# Reading a minibinder's interface with Sigma D regulator

The binder covers a mostly helical surface of Sigma D regulator, from Gammaproteobacteria, where a nonpolar and aromatic patch lies between acidic side chains. The binder itself has 63 residues and three helices.

Target sequence: MLDSVAQDSRTASVVARWLAERNELLVLYCRLTGKRKDQVLPDKSQINQFCDILIDYVSAGHFEVYEQVVSLCDKKGPQSLQLLEEVFPRISKTTDIVVDFNDKYSDDQANEELMSQLDKDLSKLGEAIASRVELEDQLIDTLAEFH

Starting binder: MSPFEEAEELYERFRGKNPALYRRFLRAYLDSFEETGDREEAYRAAVEAMEEALEEEERRARQ

Here is the predicted structure of the unmutated complex.
Amino acid sequence: MLDSVAQDSRTASVVARWLAERNELLVLYCRLTGKRKDQVLPDKSQINQFCDILIDYVSAGHFEVYEQVVSLCDKKGPQSLQLLEEVFPRISKTTDIVVDFNDKYSDDQANEELMSQLDKDLSKLGEAIASRVELEDQLIDTLAEFH
Amino acid sequence: MSPFEEAEELYERFRGKNPALYRRFLRAYLDSFEETGDREEAYRAAVEAMEEALEEEERRARQ
């Protein structure tokens, strides 16, 4: 009983911090794409800041958030766990895209050829982020409904 | 201790120190998950990568 109460409070705090970081990520993504501003290419510090937030957000999902939520689902029954089994492969595919982007652009050795690929890579990443957010919201909303 | 709990505990020790290592841990997770389809095995792979990184840090600190 005390472990369950402590777990719920810790889980809520972890999820809140994680969602705040997701909001920051989305703001930075919009700045990088330039779709609402002049077509000025982002500088390296903007790319590095975005890459740092991106990898932090994705890592926290896998290593702090998802399995806290799974632990609560396990207490609620096997159908909740089966939903997670259907969602996680799709989330993991978006993680692959994130790690590939981060590997490519977080290096201080980016060059002009790499910058010429940035818009295409950001478009692919944006689709992955949108899919991931939808999957994560389904996960959180479904589990919160059963809580 | 489950593989997830072990991974979470180890992850906290790297948090705020060297975010470049997160790519290494995530890659270990992903490769195992792609091969096995099993989250528990994926977390075991991530734990191995984290333990290797800790050993490297401890060796460096002793020198």

The patch runs from target I55 to F63, with E64 and E67 on one side and D96, D100 and D103 on another. Each variant edits the binder and is compared with the reference, the best design so far. All structures and binding effects here come from computation, not from measurement.

## Helix 2 along the target's patch

Does the binder attach better after Y22->S?

Prediction: No, it attaches less well. Binder Y22 rests on target I55 and S59, while the short serine touches only I55, probably leaving too much of the patch uncovered. Binder E8 also loses its hydrogen bond to target Q68.

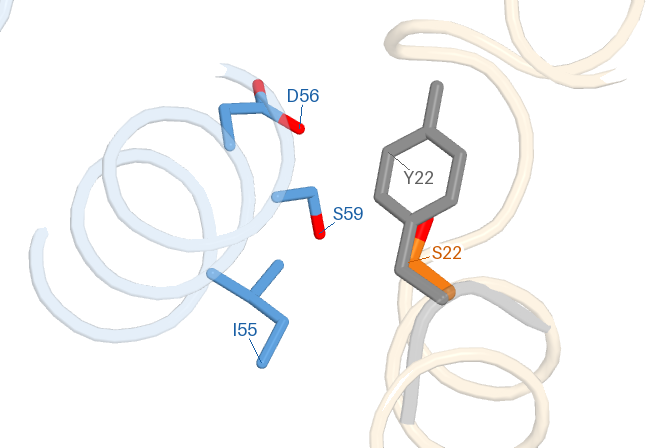
Y22->S near target I55, D56 and S59, with the old side chain gray, the new one orange and target residues blue. Throughout, dashed lines are the polar contacts of just the one model drawn; some don't hold up in repeat predictions, and the text doesn't count them.

Could R23->F weaken the interaction?

Prediction: Yes, it likely weakens it greatly. Binder R23 lies against target I55 and N102, forms a salt bridge with D103 and hydrogen-bonds to S106. Phenylalanine can make neither polar bond, which may explain why the variant finds no reliable placement.

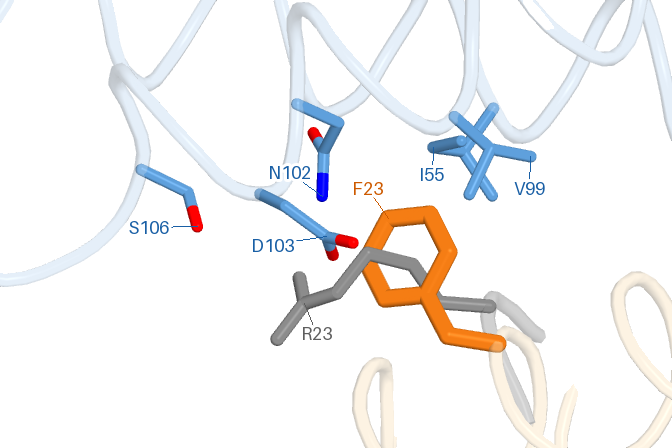
R23->F near target I55, N102, D103 and S106.

Which direction does affinity move with Y29->K?

Prediction: Sharply downward. Binder Y29 leans on target H62. With lysine, the binding arrangement becomes uncertain, suggesting that a flexible, charged chain is a poor substitute for a flat ring here.

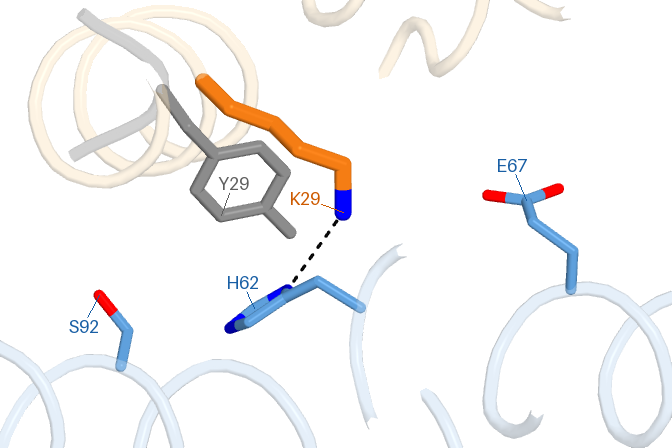
Y29->K near target H62, E67 and S92.

## Helix 1 and the rings around target F63

Is the hold on the target any better after F4->K?

Prediction: No, it is much poorer. Binder F4 lies against target E67. Lysine might seem a natural partner for that acid, yet no dependable complex emerges. The ring's broad surface may matter more than an opposite charge.

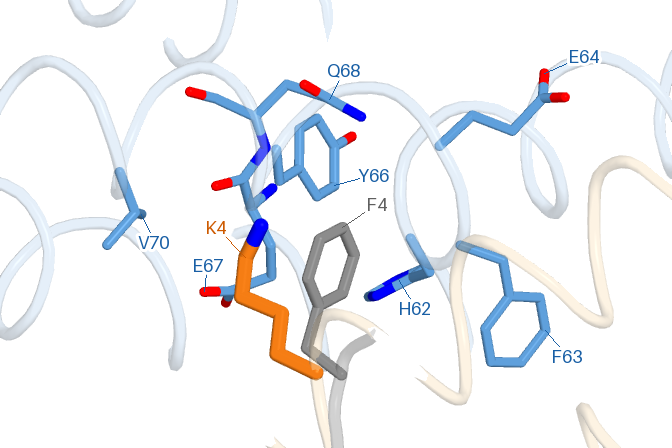
F4->K, with the variant laid onto the earlier design's pose, near target F63, E64 and E67.

Could Y11->F loosen the interaction?

Prediction: Yes, probably by a large margin. Binder Y11 covers target S59, F63 and E64. Removing just its hydroxyl leaves the binder's placement in doubt. That group has no evident hydrogen bond to the target in the reference, so the contacts do not explain the loss.

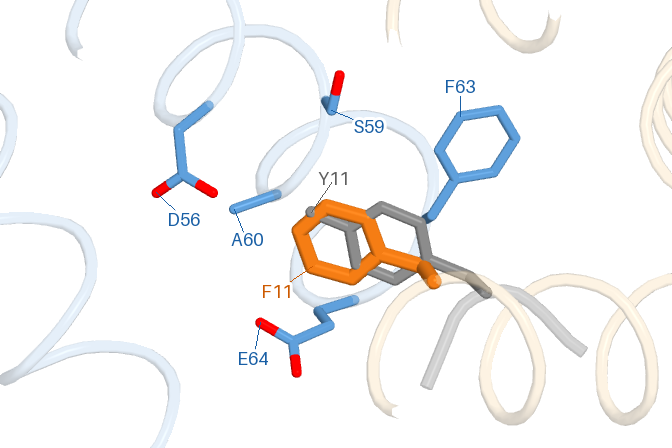
Y11->F near target S59, F63 and E64.

Which way does E8->N move affinity?

Prediction: Upward. Binder E8 makes a salt bridge with target R10 and a hydrogen bond to Q68. The shorter, neutral asparagine trades both for a hydrogen bond to the backbone of target F63, and binder Y29 gains contact with that residue. Gripping a backbone may fix the helix more precisely than pairing with mobile side chains. This variant becomes the reference.

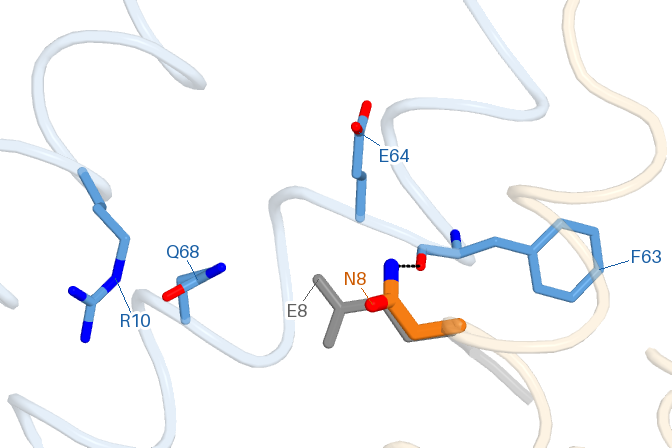
E8->N near target R10, F63, E64 and Q68.

Does Y29->R give better attachment?

Prediction: No, attachment is far worse. Binder Y29 now touches both target H62 and F63, and with arginine the complex cannot be placed with confidence. As with lysine, the likely trouble is a positive charge replacing a ring beside two other rings.

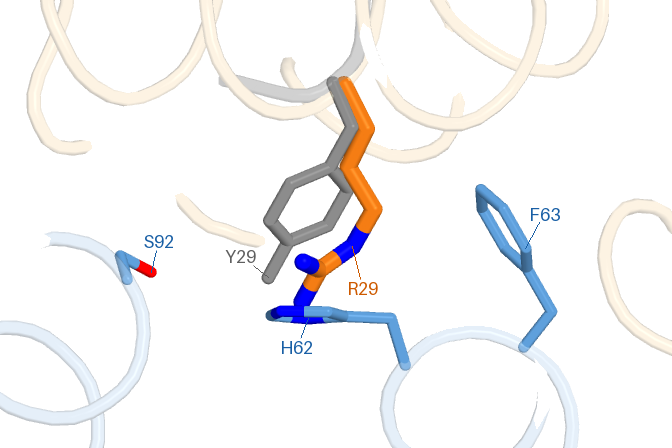
Y29->R, with the variant laid onto the earlier design's pose, near target H62, F63 and S92.

Could E12->Q weaken binding?

Prediction: Unlikely; it should strengthen it. Binder E12 sits close to target E64, negative against negative. Glutamine is similar in size but neutral, and its amide hydrogen-bonds to E64. Turning repulsion into attraction plausibly outweighs the contact lost between binder Y29 and target F63. The reference now carries E8->N + E12->Q.

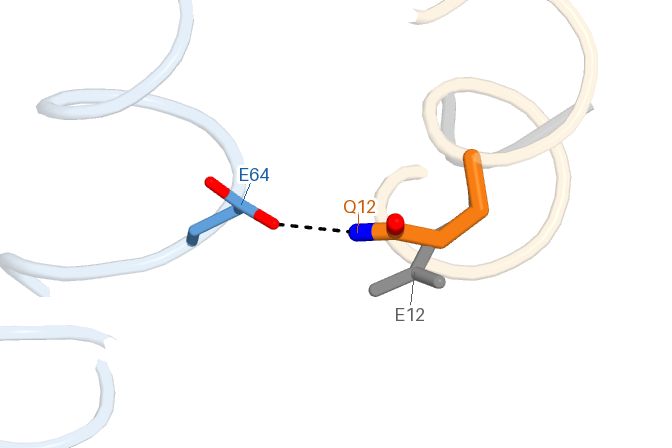
E12->Q near target E64.

## The two ends of helix 2

Where does affinity go with Y22->H?

Prediction: Upward. In this reference, binder Y22 touches target I55, D56 and S59. Histidine gives up D56 but stays against I55 and S59, adding a hydrogen bond to S59. Binder Y29 also regains target F63. A compact polar ring seems to offer both the coverage serine lacks and a well-placed bonding atom. The reference becomes E8->N + E12->Q + Y22->H.

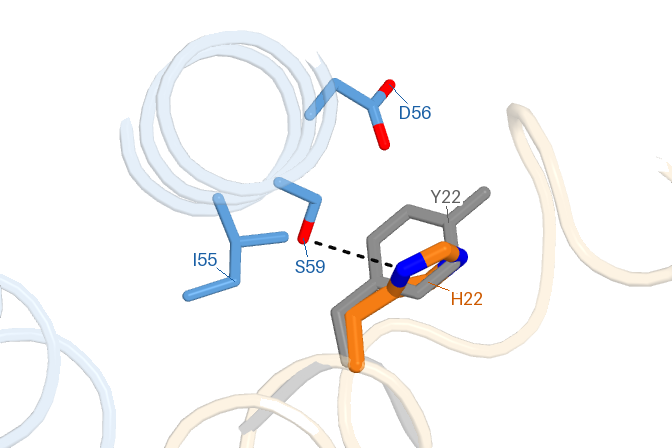
Y22->H near target I55, D56 and S59.

Does the binder hold on better after F33->M?

Prediction: No, it holds less well. Binder F33 sits on target F88, P89 and S92, whereas methionine makes no lasting contact with the target. Although contacts come and go elsewhere, a flexible chain apparently cannot cover this spot as a rigid ring does.

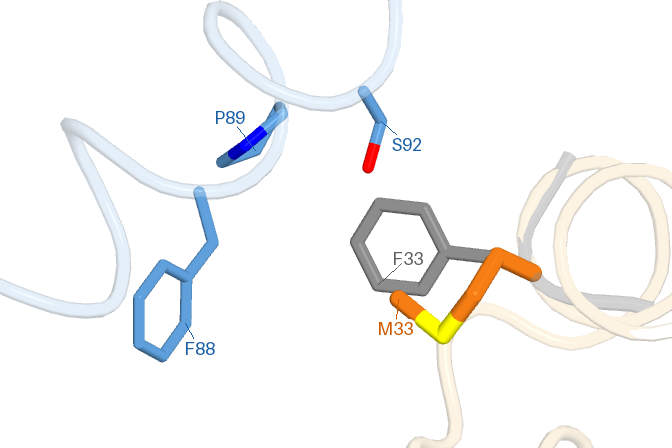
F33->M near target F88, P89 and S92.

Could L30->A weaken the interaction?

Prediction: Yes, it likely does. Binder L30 spans target S92, T95 and D96, while alanine reaches only T95. Other contacts rearrange, and binder H22 no longer rests on target S59. Leucine's bulk probably helps seat the helix.

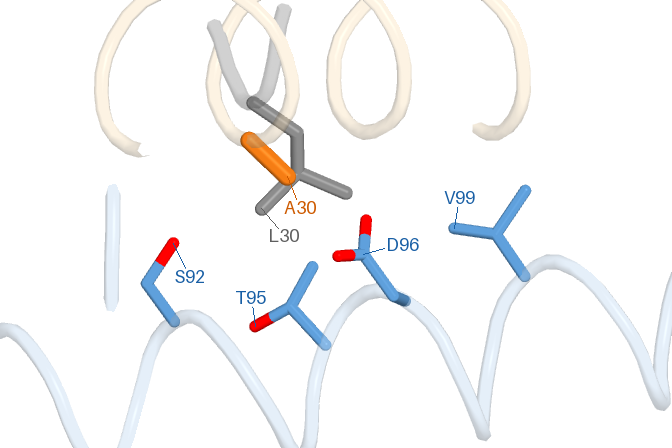
L30->A near target S92, T95, D96 and V99.

## Acidic positions and partners around helix 1

Which direction does affinity take with E9->A?

Prediction: Nowhere; it stays about the same. Neither glutamate nor alanine at binder position 9 keeps contact with the target. Removing an acid is evidently not enough in itself, since E12, by contrast, faces a like charge. The reference keeps E9.

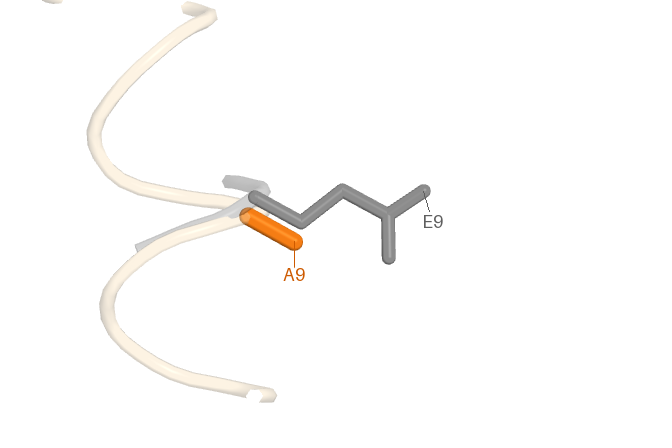
E9->A, with no target residue close enough to be drawn.

Does F4->D improve attachment?

Prediction: No, it worsens it greatly. Binder F4 now covers target F63, E64 and E67. Aspartate loses that packing and puts a negative charge beside E67, while binder Y43 also loses contact with E67. Since both charges fare badly here, the missing ring is the likely common cause, with repulsion an added burden.

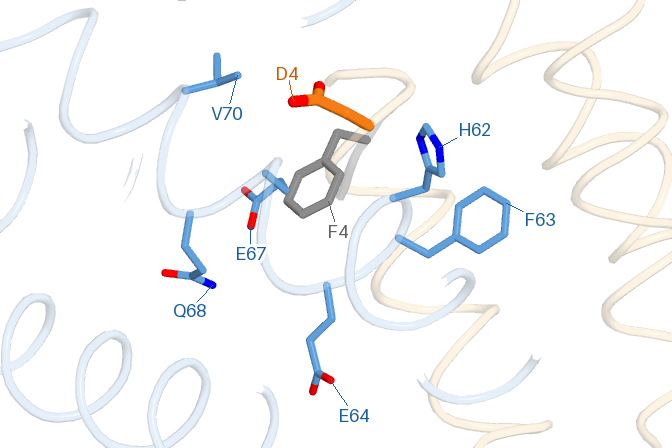
F4->D near target F63, E64 and E67.

## Helix 2 from target D103 to P89 and I55

Could R23->K weaken binding?

Prediction: Unlikely; it should stay similar. In this reference, binder R23 forms salt bridges with target D103 and D107. Lysine keeps the D103 bridge and the packing on I55 and N102. It loses the bonds to D107 and S106 but touches V99 and hydrogen-bonds to N102. Unlike phenylalanine, either long, positive side chain seems to serve. R23 stays.

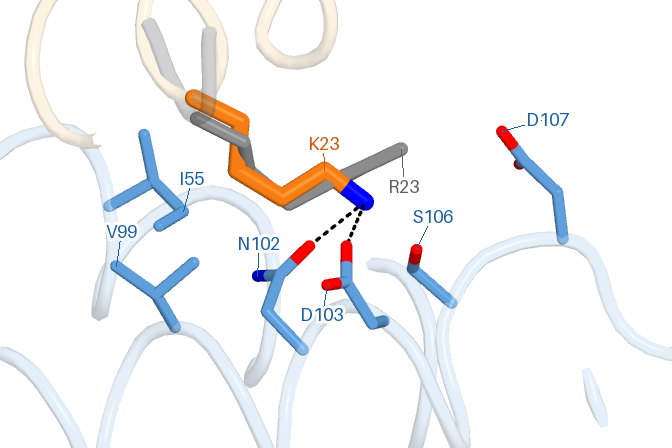
R23->K near target N102, D103, S106 and D107.

Which way does affinity move with F33->Y?

Prediction: It stays roughly put. Tyrosine loses phenylalanine's contact with target F88 but still lies on P89 and S92, and binder Y43 gains a hydrogen bond to target E67. Set beside methionine, this suggests that the ring matters and a hydroxyl is tolerated. F33 stays.

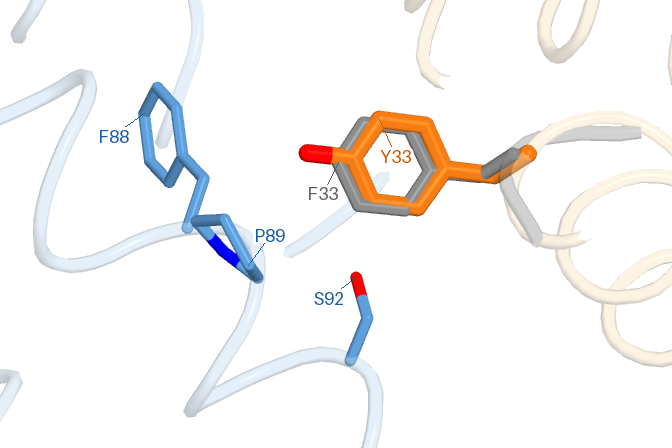
F33->Y near target F88, P89 and S92.

Does the binder attach better after H22->V?

Prediction: No, it attaches far less well. Valine only grazes target I55 and S59 and cannot make histidine's hydrogen bond. Like serine, it is probably too short, and its branching suits helices poorly. The reference keeps H22.

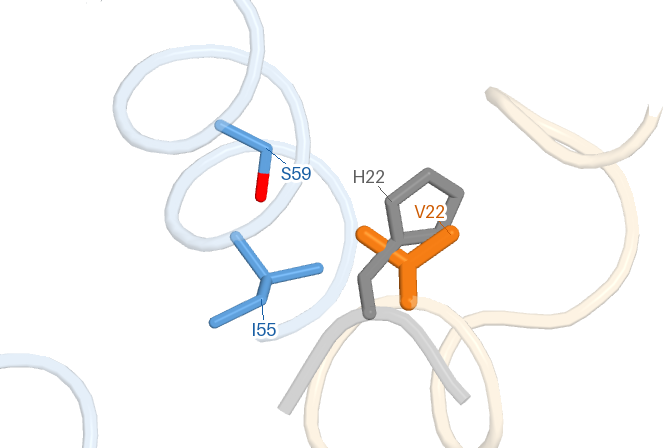
H22->V near target I55 and S59.

## The whole interface

The best design carries E8->N + E12->Q + Y22->H. It is predicted to bind far better than the starting binder, with a confidently modelled interface.

Final binder: MSPFEEANELYQRFRGKNPALHRRFLRAYLDSFEETGDREEAYRAAVEAMEEALEEEERRARQ

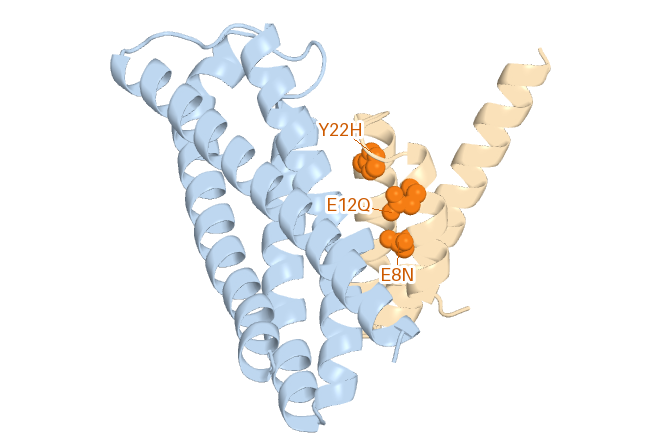
The final complex, with the target pale blue, the binder pale orange and side chains that differ from the start as orange spheres.

The predictions favor rings at binder positions 4, 11 and 29 around target F63, with tyrosine specifically preferred to phenylalanine at 11. Binder F25, L26, Y43, A46 and M50 also surround F63, though they are untested. Along helix 2, they favor histidine at 22 against target I55 and S59, arginine or lysine at 23 facing target D103, leucine's bulk at 30, and phenylalanine or tyrosine at 33 over target P89. Neutral amides are preferred at binder positions 8 and 12, bonding to the backbone of target F63 and to E64.

The same predictions argue against charges at binder position 4, positive side chains at 29, an acid facing target E64, losing the positive charge at 23, short side chains at 22 or 30, and trading the ring at 33 for a flexible chain.